# Tuning a nanobody against a cupin domain, swap by swap

The target is a cupin domain-containing protein from Candidatus Kryptonia, possibly just one domain of it: MKLTRWDKSYKPDVEELKNILRSEGMTPYIWMDEPGTYYGNHSHAFDEVRWVVSGKMRYGVNNEEFVLGPGDRLDLPAGTIHWARVEGDEPVVYLCASK

The starting binder is a 126-residue nanobody (VHH): DVQLVESGGGLVQAGGSLRVSCAASGRTSDLAAVGWFRQAPGKEREFVAAIPLPNGGTYYADSVKGRFTISRDSAKNTVYLQMNSLKPEDTAVYYCAANEIIYGRRMTRPDKYSYWGQGTQVTVSS

The two are predicted to dock like this:
């Protein structure tokens, strides 16, 4: 897996992030989850990218935990077991993409 | 902008099968989810089934689970609802709806959909 933190001085723009993912050959979709949403441990048969636009999402991968905030990107190889939970009291908006 | 057109409705005997289709046209590249709703006269519109277009898991109302199957043909920008073991209680106008955001389990809610078709009548005779 690869975690890339947002290093810009401006807030992430959803259309800009979608265009970046498309230029990488992926098809992005916008997701929104409310506080309290939890996705228990699972995996996918494909590589995927999660890219947060607003709010925060906590991930657990191989006994490590970390929080994605606005602009933070997580690249998950196929077969990587992970869980995810909305962090805090605000909805999270994020892009999910794969090839 | 985005247009949704349902087709495939009709009259069918109880126990029979019918497939309704929802064809999307216009600016469809940002669509992320499609749902089916139905409305009988004098009743509120109720959720039937939904499919996130990246195939993140389908949702069904309990009343249709095991009998109806929602599916997608991305090459044709078309979503299908296969309805088996139809009952007179399934009689309604069936509406296709679409949205640009996937709201997880809240995709059962009509207020989460920005685009709606005109509806197709399904009548199940006893």
């Amino acid at each position: 897996m690869k975690l890339t933190r947002w290093d810009k001085s401006y807030k992430p723009d959803v259309e800009e992030l979608k265009n970046i993912l498309r230029s990488e050959g992926m098809t992005p979709y916008i997701w929104m989850d409310e506080p309290g949403t939890y996705y228990g441990n699972h995996s996918h048969a494909f590589d995927e990218v999660r890219w947060v636009v607003s709010g925060k999402m906590r991930y657990g991968v191989n006994n490590e935990e970390f929080v994605l905030g606005p602009g933070d990107r997580l690249d998950l190889p196929a077969g990587t077991i992970h869980w995810a939970r909305v962090e805090g009291d605000e909805p999270v908006v994020y892009l999910c993409a794969s090839k | 902008d985005v247009q949704l057109v349902e087709s495939g409705g009709g009259l069918v005997q109880a126990g029979g099968s019918l497939r309704v289709s929802c064809a999307a046209s216009g600016r469809t590249s940002d669509l992320a989810a499609v749902g089916w709703f139905r409305q009988a006269p004098g009743k509120e519109r109720e959720f039937v089934a939904a499919i996130p277009l990246p195939n993140g898991g389908t949702y069904y109302a309990d009343s249709v689970k095991g009998r109806f199957t929602i599916s997608r043909d991305s090459a044709k920008n078309t979503v299908y609802l296969q309805m088996n073991s139809l009952k007179p209680e399934d009689t309604a106008v069936y509406y296709c709806a679409a949205n640009e955001i996937i709201y997880g389990r809240r995709m059962t809610r009509p207020d989460k959909y920005s685009y709606w078709g005109q509806g197709t009548q399904v009548t199940v005779s006893s």

The site centers on a target β-strand that includes Y29, I30, W31 and M32, with E34 in the following loop and K18 and R22 on a nearby helix. The binder's CDR3 pairs with that strand backbone to backbone, CDR2 rests against target Y29, and CDR1 reaches the helix.

All the complexes here are models, and every outcome is computed from them, not measured. Numbering is sequential along each chain, with no antibody scheme. Each variant is made from the best design so far, called the baseline, and compared with it.

## 1. A32L

A32L is predicted to diminish binding sharply. Binder A32 in CDR1 only grazes target Y29, and with leucine there the model finds no reliable placement for the binder. A light contact need not mean spare room, and the larger side chain may crowd the interface. Alanine stays.

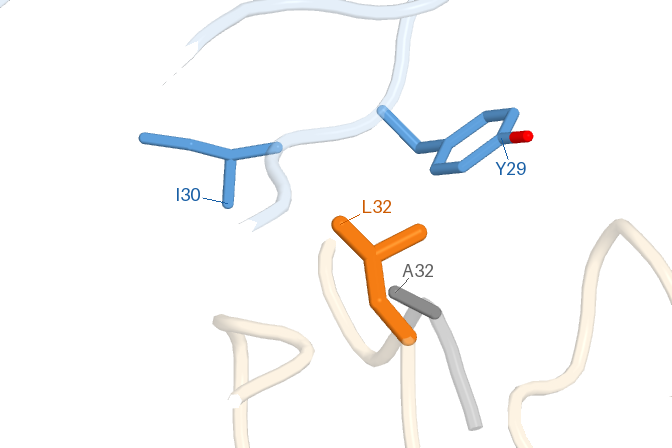
Binder swap A32L beside target Y29 and I30, with the old side chain gray, the new one orange and target residues blue. These views use one predicted model apiece and draw its polar contacts as dashes; the text counts only contacts that most of the models share.

## 2. P54I

Predicted binding is weaker with P54I, so it is dropped. The CDR2 proline lies against target Y29, while the isoleucine variant has no dependable pose. Both side chains are nonpolar, so the loss may reflect proline's compact ring or its restraint on the loop backbone.

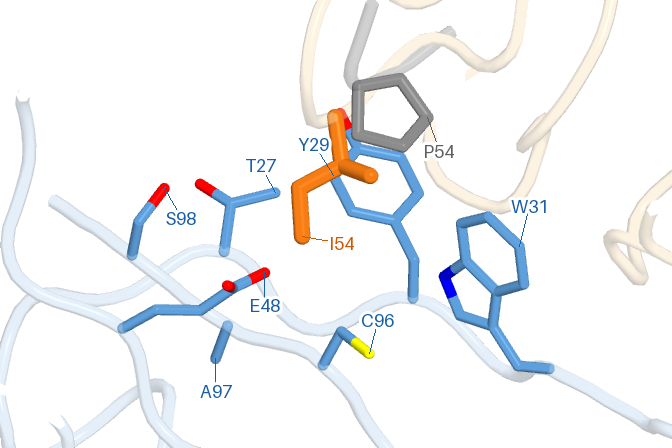
Binder swap P54I with target residues including T27, Y29, W31 and S98.

## 3. D30H

By the model, D30H makes the nanobody less likely to bind. Binder D30 in CDR1 forms salt bridges with target K18 and R22, and the histidine variant cannot be placed with confidence. Histidine is mostly uncharged at neutral pH, probably making it a poorer partner for this positive patch. The baseline keeps aspartate.

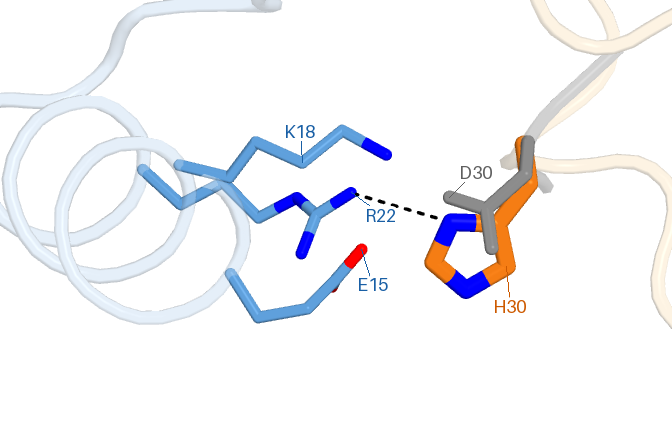
Binder swap D30H near target E15, K18 and R22.

## 4. I102V + R106G

I102V + R106G leaves predicted binding about the same and is not adopted. In CDR3, V102 keeps the isoleucine's backbone hydrogen bonds to target I30 and M32 and its contact with W31, and also touches Y29. Binder R106 rests on target E34, whereas glycine makes no lasting contact.

The binder also shifts. Its P52 meets target W31, its G104 pairs with the backbone of target M32, and its R105 hydrogen-bonds to the backbone of target Y38, but its D30 loses the salt bridges to the helix. Gains and losses may cancel, though this pair alone cannot separate the two swaps.

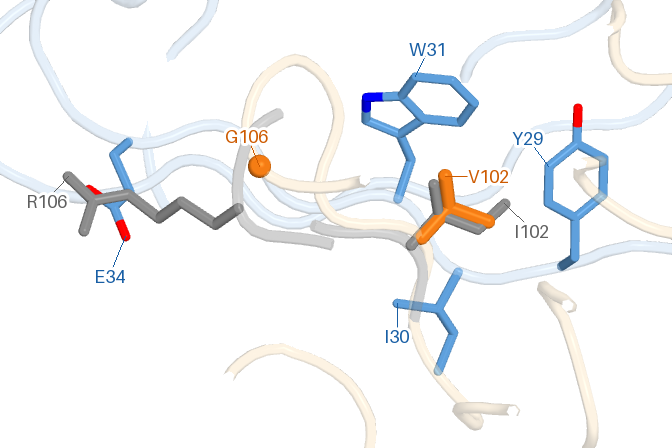
Binder swaps I102V + R106G with target Y29, I30, W31 and E34.

## 5. T108L + K112Y

Predicted binding is much weaker with T108L + K112Y, and both are discarded. Neither CDR3 residue touches the target consistently in the baseline, yet the variant has no credible pose. The contacts don't explain this; an effect on the loop's own shape is one possibility.

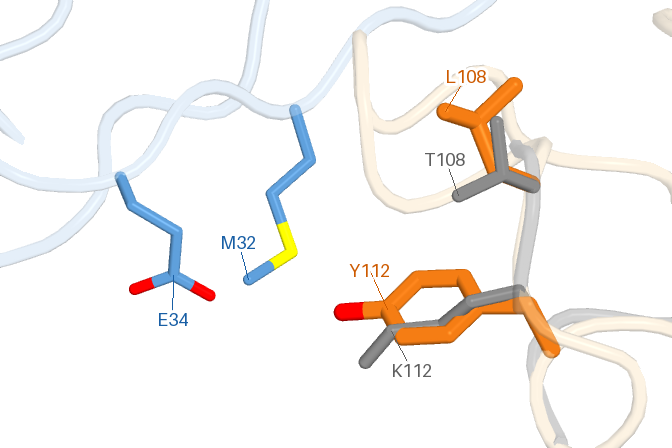
Binder swaps T108L + K112Y laid onto the baseline pose, with target M32 and E34.

## 6. Y103S + R106L

Y103S + R106L is far less likely to bind, by the model, so the baseline stands. In CDR3, Y103 covers target M32 and R106 leans on target E34. After the swaps, the binder's position is uncertain. Serine gives up an aromatic ring well suited to methionine, and leucine removes a positive charge beside a glutamate. Either could be responsible.

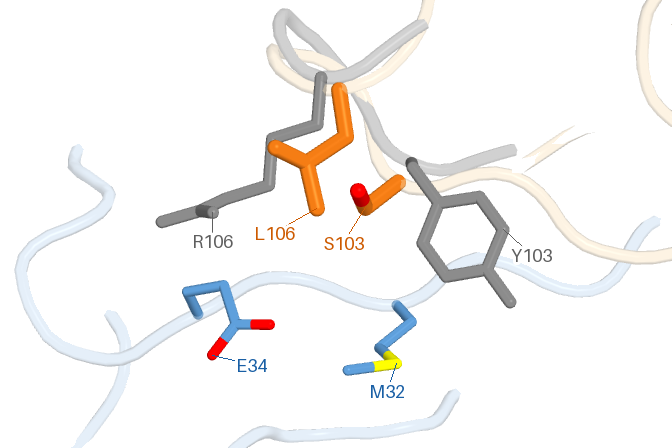
Binder swaps Y103S + R106L overlaid on the baseline pose, beside target M32 and E34.

## 7. I101W

With I101W, predicted binding falls steeply. Binder I101 sits against target I30, right beside the stretch of CDR3 that pairs with the strand. Tryptophan yields no trustworthy complex, perhaps because its bulky ring holds the two backbones apart. Isoleucine is retained.

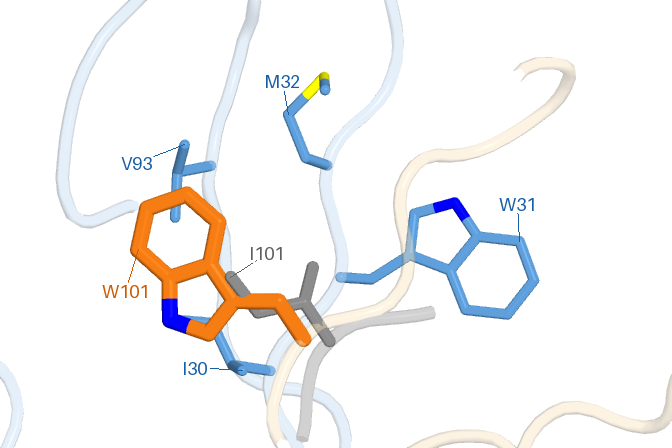
Binder swap I101W with target I30, W31, M32 and V93.

## 8. L31I + I101F

L31I + I101F is predicted to diminish binding greatly and is set aside. Binder L31 in CDR1 only brushes target Y29, while binder I101 contacts target I30. The variant has no reliable pose. An aromatic ring fitting poorly at 101 would agree with I101W, but the new β-branch at 31 could also contribute.

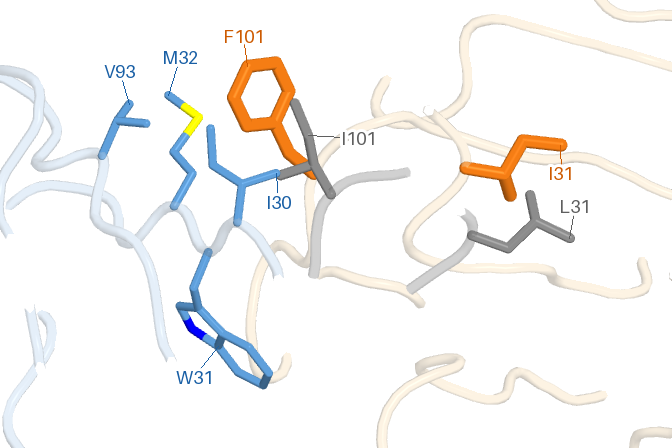
Binder swaps L31I + I101F with target I30, W31, M32 and V93.

## 9. A32Y + E100V

A32Y + E100V gives far weaker predicted binding, so neither swap carries forward. Binder A32 and E100 lie just within reach of target Y29 and I30, respectively, and the model cannot settle the variant on the site. Tyrosine may be too large at 32, as leucine seems to be, although losing the CDR3 glutamate may matter too.

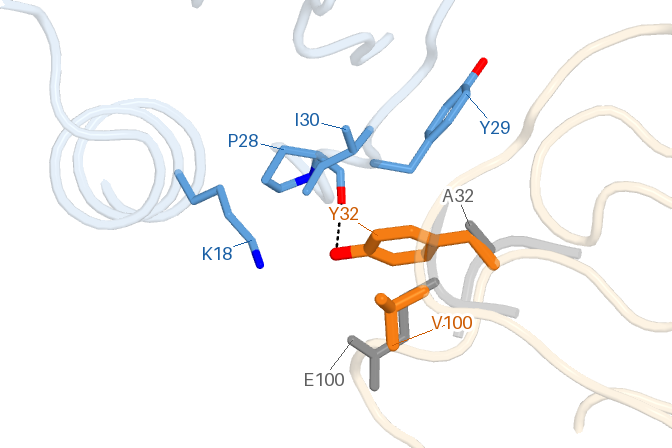
Binder swaps A32Y + E100V near target K18, P28, Y29 and I30.

## 10. L53R

Predicted binding is essentially unchanged by L53R, and the baseline stays. The CDR2 leucine hardly reaches target Y29, whereas arginine lies against both Y29 and W31. In the shifted pose, binder N55 touches target F46 and hydrogen-bonds to target S98, and binder G104 pairs with the backbone of target M32.

However, the new arginine sits near the like-charged target R50, and binder D30 loses its salt bridge to target R22. These electrostatic costs plausibly offset the added contacts.

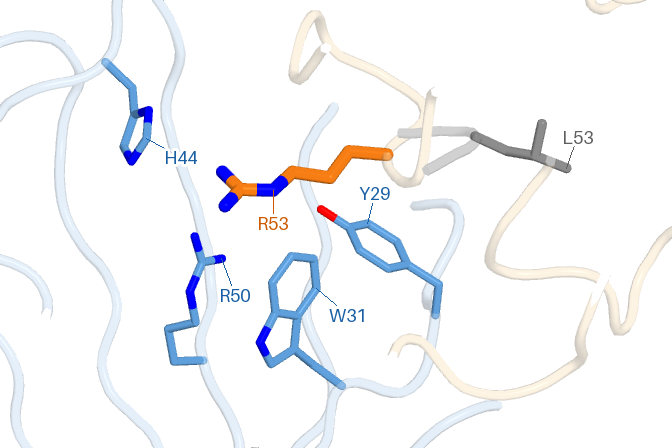
Binder swap L53R with target Y29, W31, H44 and R50.

## 11. G57R

The model rates G57R much less likely to bind, so glycine stays. This CDR2 position has no stable target contact, and the variant has no convincing pose, leaving the result unexplained by contacts. Glycine allows backbone angles that other residues resist, which the loop may need.

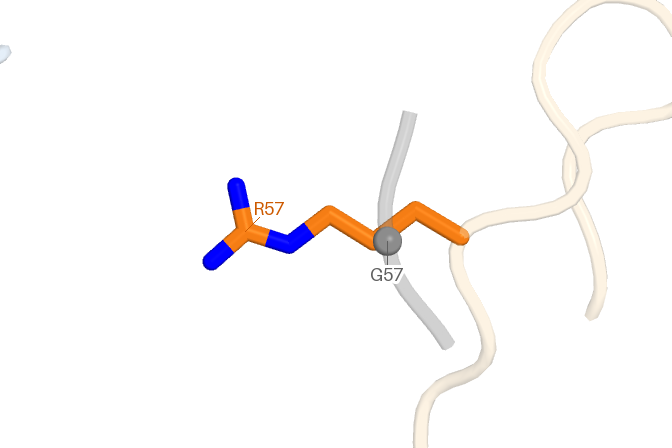
Binder swap G57R, with no target residue close enough to draw.

## 12. L31G + I101F

L31G + I101F weakens predicted binding severely and is rejected. The baseline's faint contact from L31 to target Y29 and firmer one from I101 to target I30 give way to an uncertain complex. Every aromatic variant at 101 so far fares badly, suggesting a size limit. Still, phenylalanine is not tested alone, and glycine could loosen CDR1.

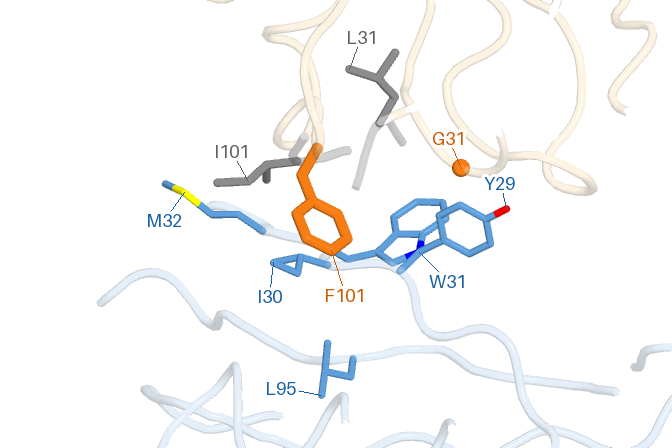
Binder swaps L31G + I101F laid onto the baseline pose, with target Y29, I30, W31, M32 and L95.

## 13. I102V

On its own, I102V is predicted to boost binding, and it becomes the baseline. Valine preserves the backbone hydrogen bonds to target I30 and M32 and the packing against W31. The pose shifts, bringing binder A32, P52 and N55 against target Y29, W31 and F46, respectively.

Valine keeps the β-branching that suits a strand but is one carbon smaller, which may let the neighboring loops settle closer. Comparison with variant 4 suggests that R106G cancels this benefit there.

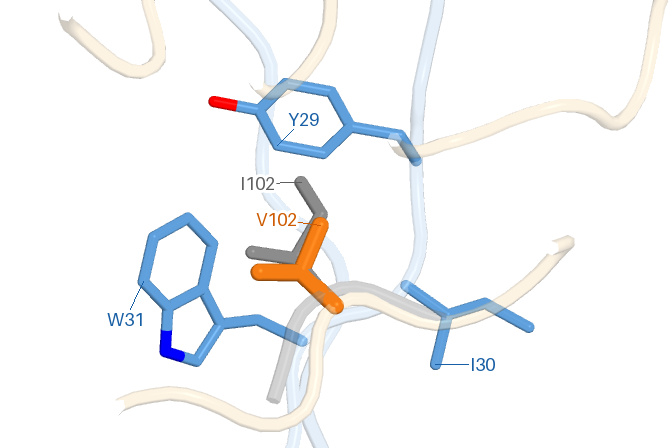
Binder swap I102V beside target Y29, I30 and W31.

## 14. G104Y + R106I

Predicted binding drops heavily with G104Y + R106I, so the I102V baseline holds. In that baseline, binder G104 makes a backbone hydrogen bond with target M32, and binder R106 both rests on target E34 and forms a salt bridge with it. The variant cannot be positioned reliably. Tyrosine may disrupt the close backbone approach, and isoleucine cannot form the salt bridge, but their shares of the loss are unknown.

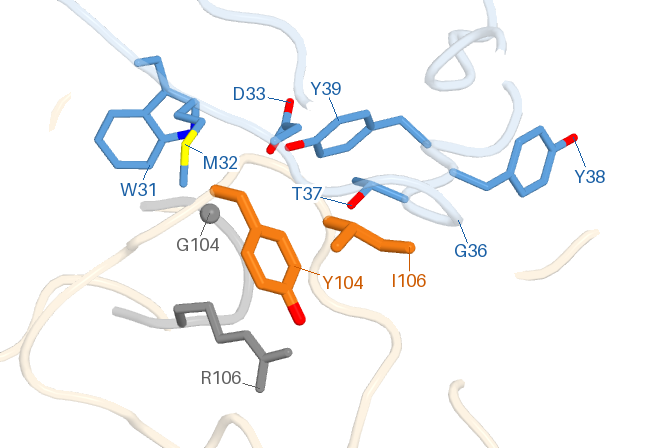
Binder swaps G104Y + R106I with target residues including W31, M32, D33, Y38 and Y39.

## 15. P52L

P52L makes predicted binding stronger and joins I102V in the baseline. The CDR2 proline contacts target W31, whereas leucine spans both Y29 and W31. Those rings project from the same face of the strand, and a longer nonpolar side chain probably covers them better.

Elsewhere, binder N55 trades its hydrogen bond to target S98 for one to target Y29, and binder R105 gains packing against target Y39. The gain comes despite binder D30 losing its salt bridge to target K18.

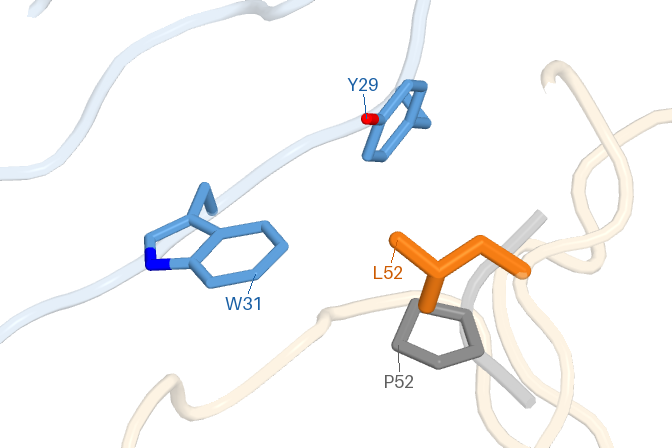
Binder swap P52L with target Y29 and W31.

## 16. A33I + N55D

A33I + N55D is more likely to bind, by the model, and both swaps enter the baseline. Binder position 33 in CDR1 has no persistent target contact as either residue. In CDR2, D55 keeps the asparagine's hydrogen bond to target Y29 and adds packing against it.

A carboxylate is a good acceptor for a tyrosine hydroxyl, which could explain the gain. Isoleucine might also support the loops from within, so neither swap can take the credit alone.

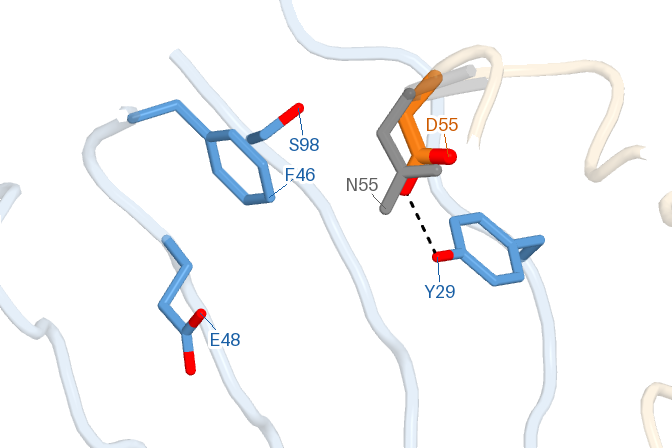
Binder swap N55D with target Y29, F46, E48 and S98.

## 17. L52V

L52V makes no appreciable difference to predicted binding, so leucine stays. Binder L52 touches target Y29 and W31, while the shorter valine keeps only Y29. Reaching both rings is apparently not essential in this baseline, so the benefit of P52L may owe more to contacting Y29 or to replacing proline.

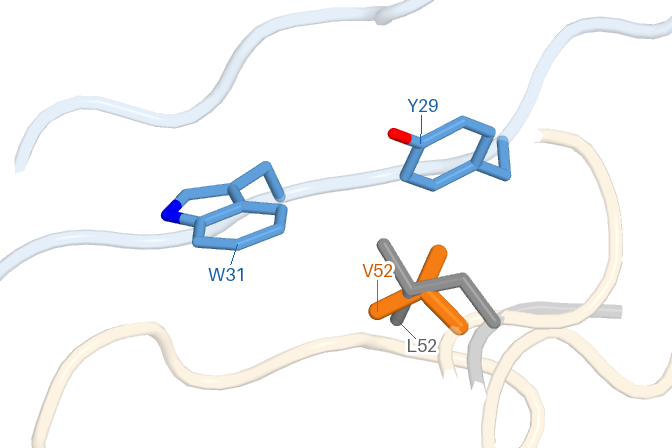
Binder swap L52V with target Y29 and W31.

## The resulting design and what the target wants

The best design overall carries A33I + P52L + N55D + I102V. Its predicted binding is far stronger than the starting nanobody's, and its interface is modeled with confidence.

Its sequence is: DVQLVESGGGLVQAGGSLRVSCAASGRTSDLAIVGWFRQAPGKEREFVAAILLPDGGTYYADSVKGRFTISRDSAKNTVYLQMNSLKPEDTAVYYCAANEIVYGRRMTRPDKYSYWGQGTQVTVSS

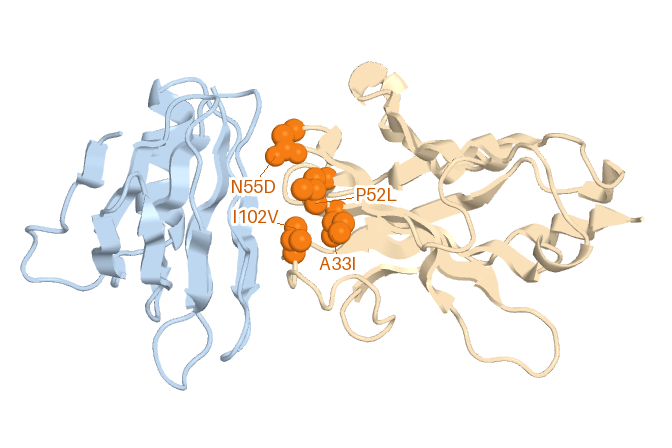
The whole final complex, with the target pale blue, the binder pale orange and side chains that differ from the start as orange spheres.

The predictions favor a CDR3 that pairs with the target backbone at I30 and M32, with valine preferred over isoleucine at binder position 102. Around it, they favor keeping binder I101 against target I30, Y103 against target M32, G104 beside the strand, R105 at target Y38 and Y39, and R106 at target E34. The evidence for 103 and 104 comes from paired swaps, and that for 105 from contacts alone.

Target Y29 is the other focus. The favored binder surrounds it with a small A32, an aliphatic leucine or valine at 52, proline at 54 and a hydrogen-bonding D55, the last tested only together with A33I. At binder position 30, aspartate is preferred over histidine and retains a salt bridge to target R22.

The predictions argue against bulk at binder position 32, aromatics at 101 and removing the arginine at 106, and show no net benefit from an arginine at 53, near target R50. They also disfavor G57R and T108L + K112Y, even though those positions make no steady contact. The gains come from modest changes that preserve the strand pairing and fit the surrounding loops against target Y29 and W31.